Scientist: A tryptophan sits on a strand of our target, bacterial ribosomal protein uS9, in a site rich in arginine and lysine.

The target sequence is MAVKKTETAAPVSFIWGTGRRKNAIARVRICEGDGKFLINNREVNDYLPRYYWASLALQPLKVAGVEGKIDVFVNAHGGGLTGQAGAVRLGVARAILKMYPAARPSLKKAGLLTRDSRMVERKKVGLKGARANKQFSKR

The starting minibinder is ESLPIRIAKRFIRIAERQRNSPNFDDKKFEKLVKFVYRFVKKYLGIEYNPDEYYFDDPDELLEFLREVLERLQQ

Backbone model:
């Protein structure tokens, strides 16, 4: 029996999570799937050739018990691969938390939701409460 | 429709395409953010210091752009 036509499902809604560590940034997208994990369009073990780095990136999936249930797509840049591996871990954990709020205790206990405290205080861009200069720059 | 409303809507469409793309490109995203900063400075008089503000991902940018569009339509 041929399977046809139907595997173009309705658009998949990605859930996003971003992790930062030092100068590294990892923007993570997740969706339901079968366990794909790509960083910069390369398989996680190919992109992070040291086993330890790959294990860091994969840890949130294991802790949350969602291995094989979601696909992960990461864009990482900046810093070195050690920093990127940490950024990926944080981004994946944050995305998983949004998709599976019940995973919060496990992710938090494992220390996977740590905040970025090494940067200058940064604010989300927005029109309410933003530190934007209106019509006069105070600097 | 006024020009700034058309521009904001175009930025929203571009950000939505990037958000849903299997081939998300950080450089294109950061370039879009630069254009958005220039746009809000020109039409709203609001200047953002990149050292103090940035967008994590397209969802944050879209949330901001929708607020900007609402303000332009007032």
């Amino acid at each position: 029996m041929a399977v046809k036509k139907t595997e173009t499902a309705a658009p998949v809604s990605f859930i996003w999570g971003t992790g930062r560590r030092k100068n590294a940034i990892a923007r993570v997208r997740i969706c339901e799937g079968d366990g794909k994990f790509l960083i910069n369009n390369r398989e996680v073990n190919d992109y992070l050739p040291r086993y330890y780095w790959a294990s860091l990136a994969l840890q949130p999936l294991k802790v949350a018990g969602v291995e094989g249930k979601i696909d992960v797509f990461v864009n990482a840049h900046g810093g070195g691969l050690t920093g990127q591996a940490g950024a990926v871990r944080l981004g994946v954990a944050r995305a998983i938390l949004k998709m599976y709020p019940a995973a919060r205790p496990s992710l938090k206990k494992a220390g996977l939701l740590t905040r970025d405290s090494r940067m200058v205080e940064r604010k989300k861009v927005g029109l309410k409460g933003a530190r934007a200069n209106k019509q006069f720059s105070k600097r | 429709e006024s020009l700034p409303i058309r521009i904001a809507k175009r930025f929203i469409r571009i950000a939505e395409r990037q958000r849903n793309s299997p081939n998300f490109d950080d450089k294109k995203f950061e370039k879009l953010v630069k254009f958005v900063y220039r746009f809000v400075k020109k039409y709203l008089g609001i200047e953002y210091n990149p050292d103090e503000y940035y967008f994590d991902d397209p969802d944050e940018l879209l949330e901001f752009l929708r607020e900007v569009l609402e303000r332009l339509q007032q």

Colleague: That tryptophan is target W16. The binder also reaches target R20 and R27 on the strands, and a loop around target V125 and L127. All structures and outcomes here are computed, so experiments could disagree.

Scientist: Take the starting binder as the reference. Is its Y54I+V68Q variant worth synthesizing for tighter binding?

Colleague: No, it is predicted to bind worse. Loop residue Y54 lies against target R20 and R122, whereas isoleucine only grazes R20. In helix 3, polar glutamine gives up valine's contact with target L127. Either loss could matter.

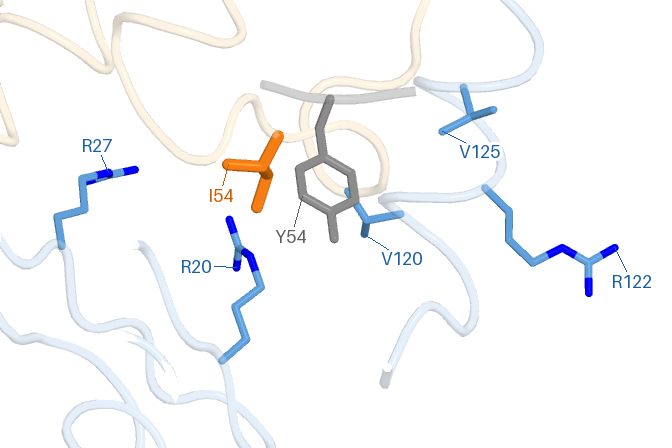
Y54I near target R20 and R122, with the old side chain gray, the new one orange and target residues blue. Throughout, dashed lines are the polar contacts of just the one model drawn; the text follows the consensus of the predictions, so the two can differ.

Scientist: Is binding diminished in Y48F+D56K?

Colleague: Yes, predicted binding falls. Without its hydroxyl, loop residue 48 loses its hydrogen bond to the target G126 backbone, and its packing too. K56 swaps a salt bridge with target R20 for one with D116, and the binder shifts.

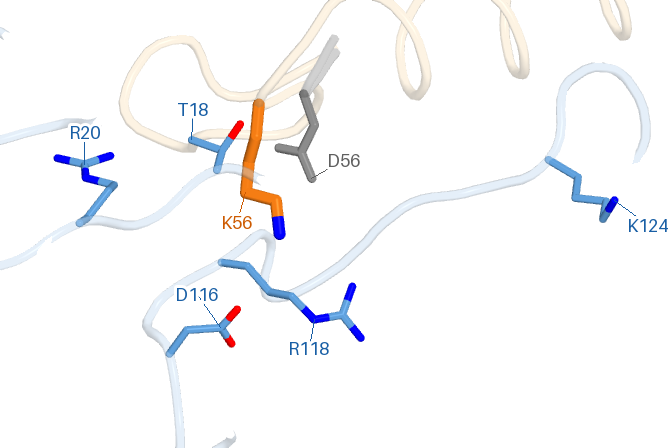
D56K near target T18, R20 and D116.

Scientist: Should E52I+D56E be avoided?

Colleague: Yes, expected binding drops, and the complex cannot be placed reliably. E52 pairs backbones with target K123, and D56 bridges to target R20. Glutamate keeps that charge, so length may matter, but E52I could be responsible.

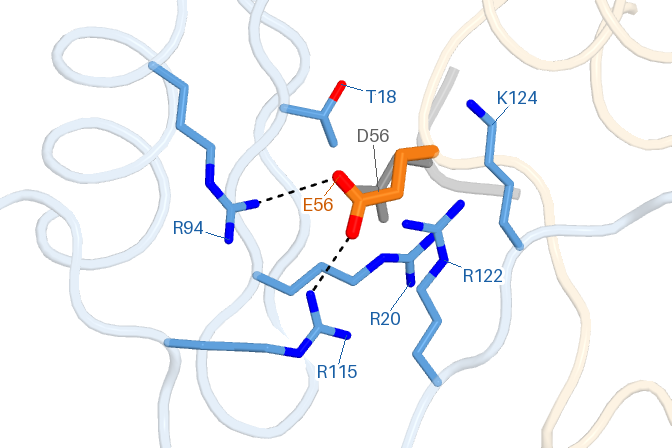
D56E near target T18 and R20.

Scientist: Is Y54H+F64Y worth making?

Colleague: Probably not; predicted binding is about unchanged. H54 only brushes target R122, and Y64, in helix 3, loosens phenylalanine's hold on target V125, G126 and L127. The contacts don't explain why this costs so little.

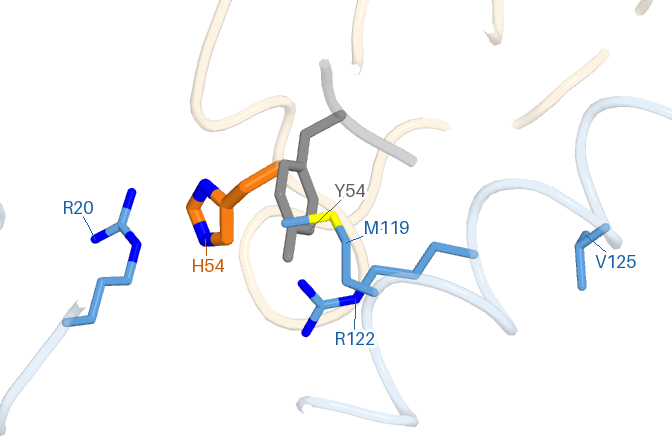
Y54H near target M119 and R122.

Scientist: Does D59F+E67R weaken binding?

Colleague: Yes, according to the prediction, though the arrangement is uncertain. In the reference's helix 3, D59 skims target W16 and E67 rests on target L127. Neither substitution can be singled out.

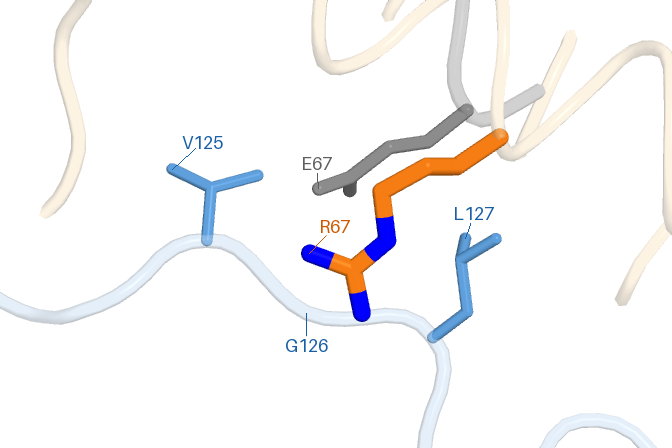
E67R near target V125, G126 and L127.

Scientist: Should I avoid D26E+E52D?

Colleague: Yes, modelled binding drops, with no dependable pose. D26, in helix 2, forms a salt bridge with target R27 and a hydrogen bond with N75. Both substitutions preserve charge, suggesting that geometry matters at one position or both.

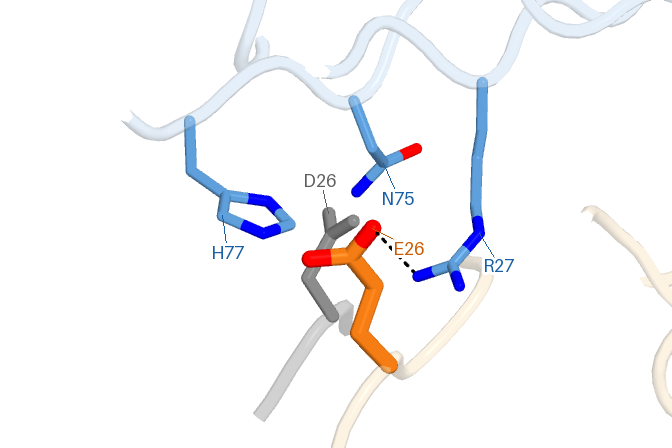
D26E near target R27, N75 and H77.

Scientist: Would D25S+Y53T be worth synthesizing?

Colleague: Probably not; computed binding looks much the same. Loop residue 25 is barely in reach of target N75 either way. T53 replaces tyrosine's packing on target K123 and V125 with a backbone hydrogen bond to R122, which may compensate.

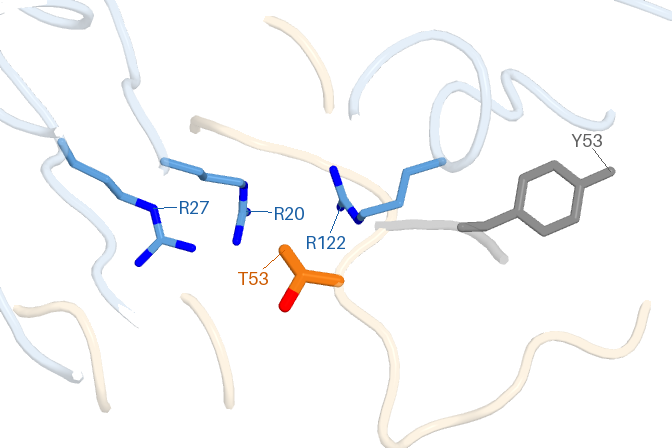
Y53T near target R20 and R122, with the old binder laid onto the new pose.

Scientist: Is binding reduced in R19A+S21Q?

Colleague: Yes, it is predicted to weaken, and the placement is doubtful. R19, in helix 1, hydrogen-bonds to the target F14 backbone and leans on W16, which alanine's short side chain could hardly do. S21's backbone bond to target R29 may also suffer.

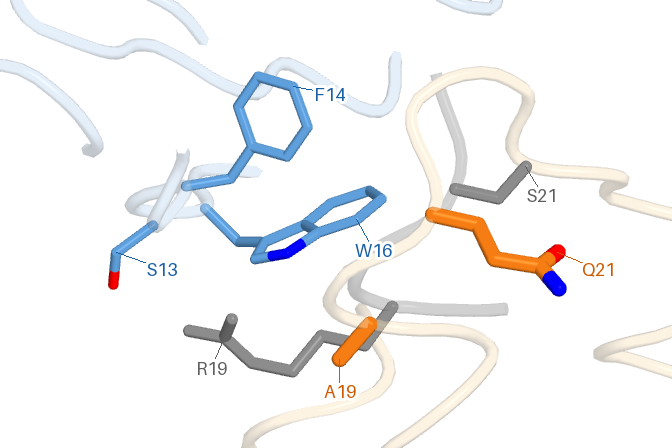
R19A+S21Q near target S13, F14 and W16.

Scientist: Is I46F+Y54D one to avoid?

Colleague: Not necessarily; it is predicted to be neutral. Loop residue 46 moves from target A132 to L127, keeping a hydrophobic partner. D54 exchanges aromatic packing for a salt bridge with target R20, perhaps an even trade.

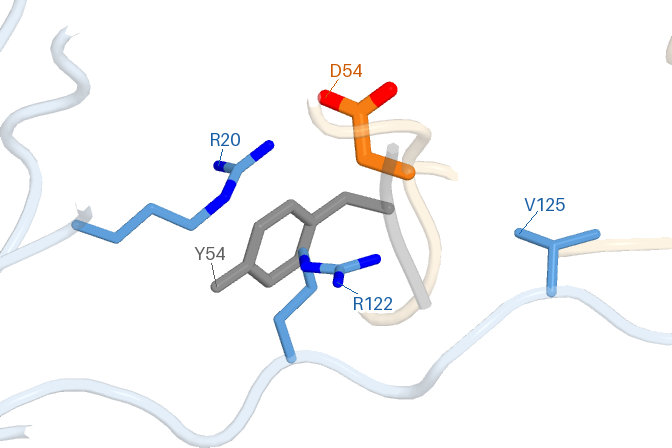
Y54D near target R20 and R122.

Scientist: Does F55D+E67D merit synthesis?

Colleague: No, expect weaker binding. D55 gains a salt bridge with target R20 but abandons phenylalanine's contact with V125, while the shorter D67 lets go of target L127. The new charge pair apparently cannot repay those losses and the shifted pose.

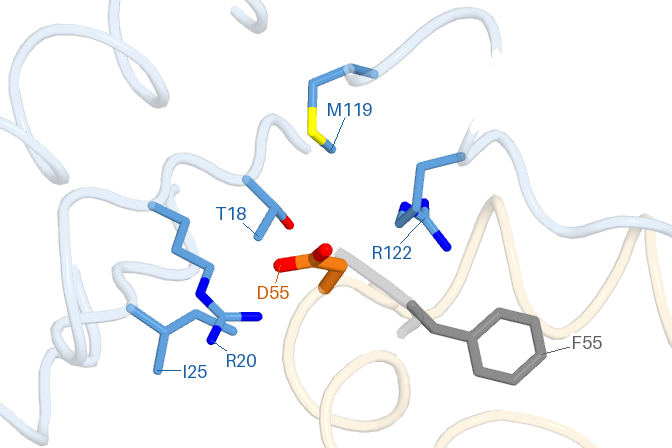
F55D near target R20, with the old binder laid onto the new pose.

Scientist: Is binding diminished in R19K+E52Y?

Colleague: No, it is predicted to be greatly enhanced, and this becomes the reference. K19 retains the hydrogen bond to target F14 and replaces packing on W16 with a backbone bond. As the binder shifts, its N20 also bonds to target F14, and its E30 settles against target R27. Y52 makes no lasting contact, so the gain may come from repositioning, with neither substitution isolated.

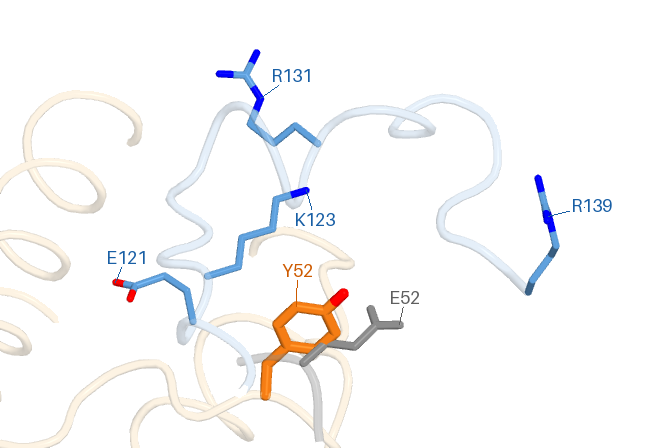
E52Y near target K123 and R131.

Scientist: Should F64W+E67R be avoided on this background?

Colleague: Not necessarily; modelled binding holds about level. F64 now only grazes target L127, whereas tryptophan covers V125 through L127 and hydrogen-bonds to the V125 backbone. R67 loosens its contact with target L127, and binder E30 loses packing on target R27, possibly cancelling the gain.

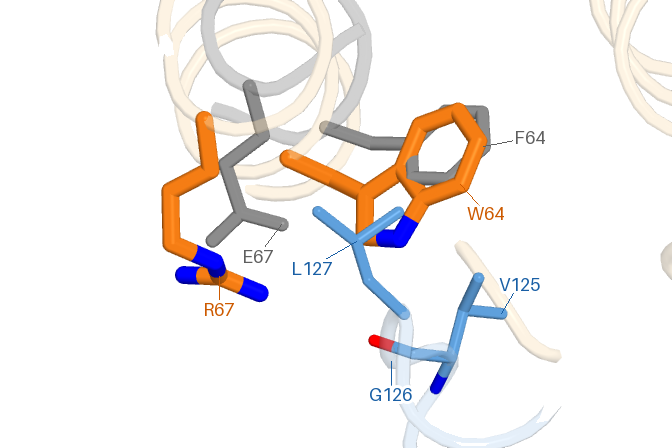
F64W+E67R near target V125, G126 and L127.

Scientist: Is D26W+I46H worth making?

Colleague: No, it is predicted to bind far worse, with no trustworthy pose. Tryptophan cannot reproduce D26's salt bridge to target R27, and histidine puts a polar ring where I46 meets target A130. Both variants altering D26 fare poorly, though neither changes it alone.

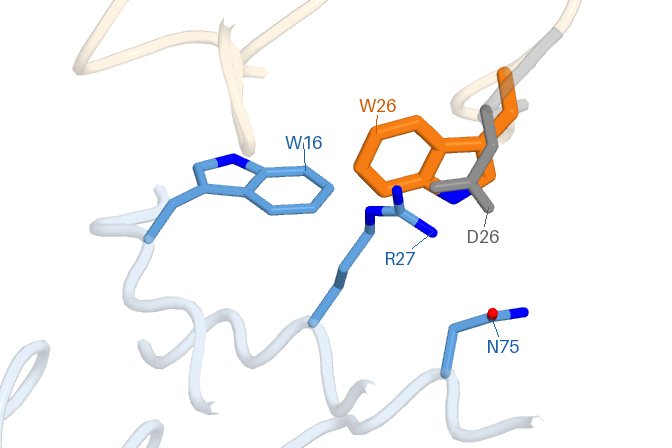
D26W near target W16, R27 and N75.

Scientist: Does binding suffer in N20E+F24L?

Colleague: Yes, severely in the prediction, which leaves the placement unresolved. Glutamate lacks the amide donor that N20 offers the target F14 backbone. Leucine removes the flat ring that loop residue F24 lays against target W16 and R27. Either could unseat the binder.

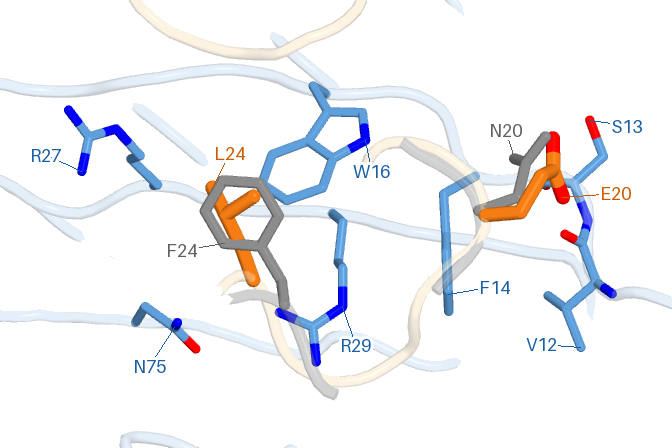
N20E+F24L near target F14, W16 and R27, with the variant laid onto the earlier design's pose.

Scientist: Should I steer clear of Y54E+F55L?

Colleague: No, it boosts predicted binding and becomes the reference. Y54 had come to rest on target V125, and F55 had no stable partner. Now E54 forms salt bridges with target R20 and R122 and pairs backbones with K123, while L55 takes over V125. Glutamate's reach may help, since D54 bridged only to R20, but the partner substitution and background differ too.

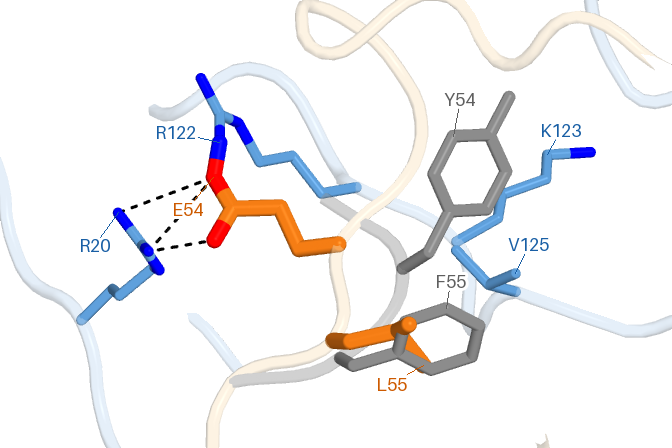
Y54E+F55L near target R20, R122, K123 and V125.

Scientist: Is P22D+L55M worth synthesizing?

Colleague: No, the prediction is weaker binding. Loop residue 22 keeps its backbone bond to target R29, but methionine loses leucine's contact with target V125 as the pose shifts. That loss, or the removal of proline's rigidity, could be the cause.

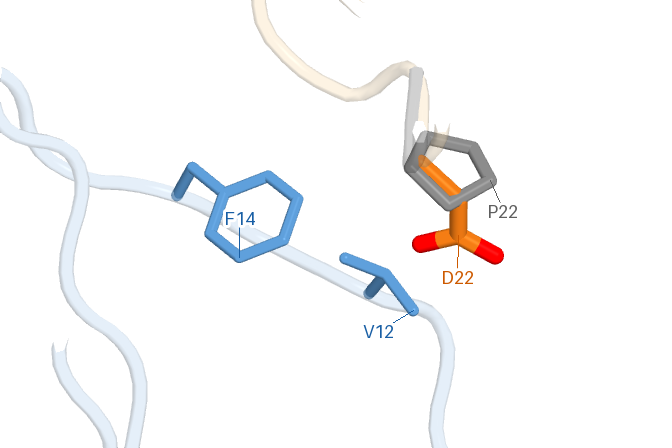
P22D near target V12 and F14.

Scientist: Is binding diminished in E30Y+Y53R?

Colleague: Yes, computed binding declines. In helix 2, Y30 still touches target R27, but a hydrogen bond replaces the salt bridge. Y53 nestles among target K123, V125, R131 and A132, whereas arginine lands near target R20 and R118, where like charges probably repel.

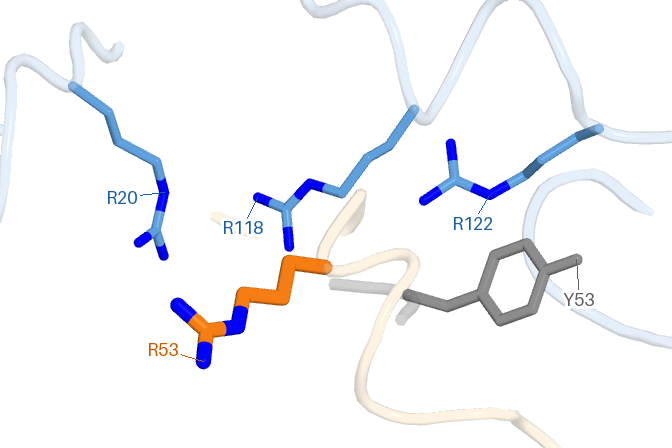
Y53R near target R20, R118 and R122, with the old binder laid onto the new pose.

Scientist: Which design comes out best overall?

Colleague: The one carrying R19K+E52Y+Y54E+F55L. It is predicted to bind far better than the start, with a confidently modelled interface.

Its sequence is ESLPIRIAKRFIRIAERQKNSPNFDDKKFEKLVKFVYRFVKKYLGIEYNPDYYELDDPDELLEFLREVLERLQQ

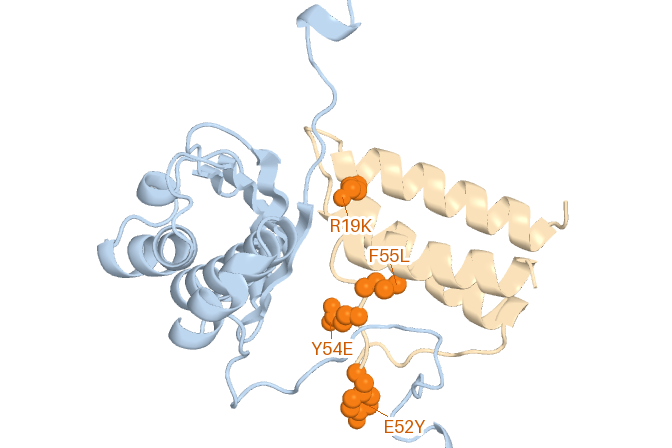
The final complex, with the target pale blue, the binder pale orange and side chains that differ from the start as orange spheres.

Scientist: What does this target want from a binder?

Colleague: The predictions favor acids placed against its arginines: binder D26 and E30 at target R27, E54 at R20 and R122, and D56 at R20. Along the target's F14 and W16, they favor hydrogen bonds from binder K19 and N20, and F24's aromatic ring. Around target V125 and L127, they favor hydrophobic packing from binder Y48, Y53, L55, F64 and V68. Y52 belongs to the best design too, though its contact is through the backbone.

They disfavor positive charge at binder 53 or 56, an acid at 55, and resizing D26 or D56, even with the charge kept. Because the substitutions come in pairs, each single-position preference remains an inference.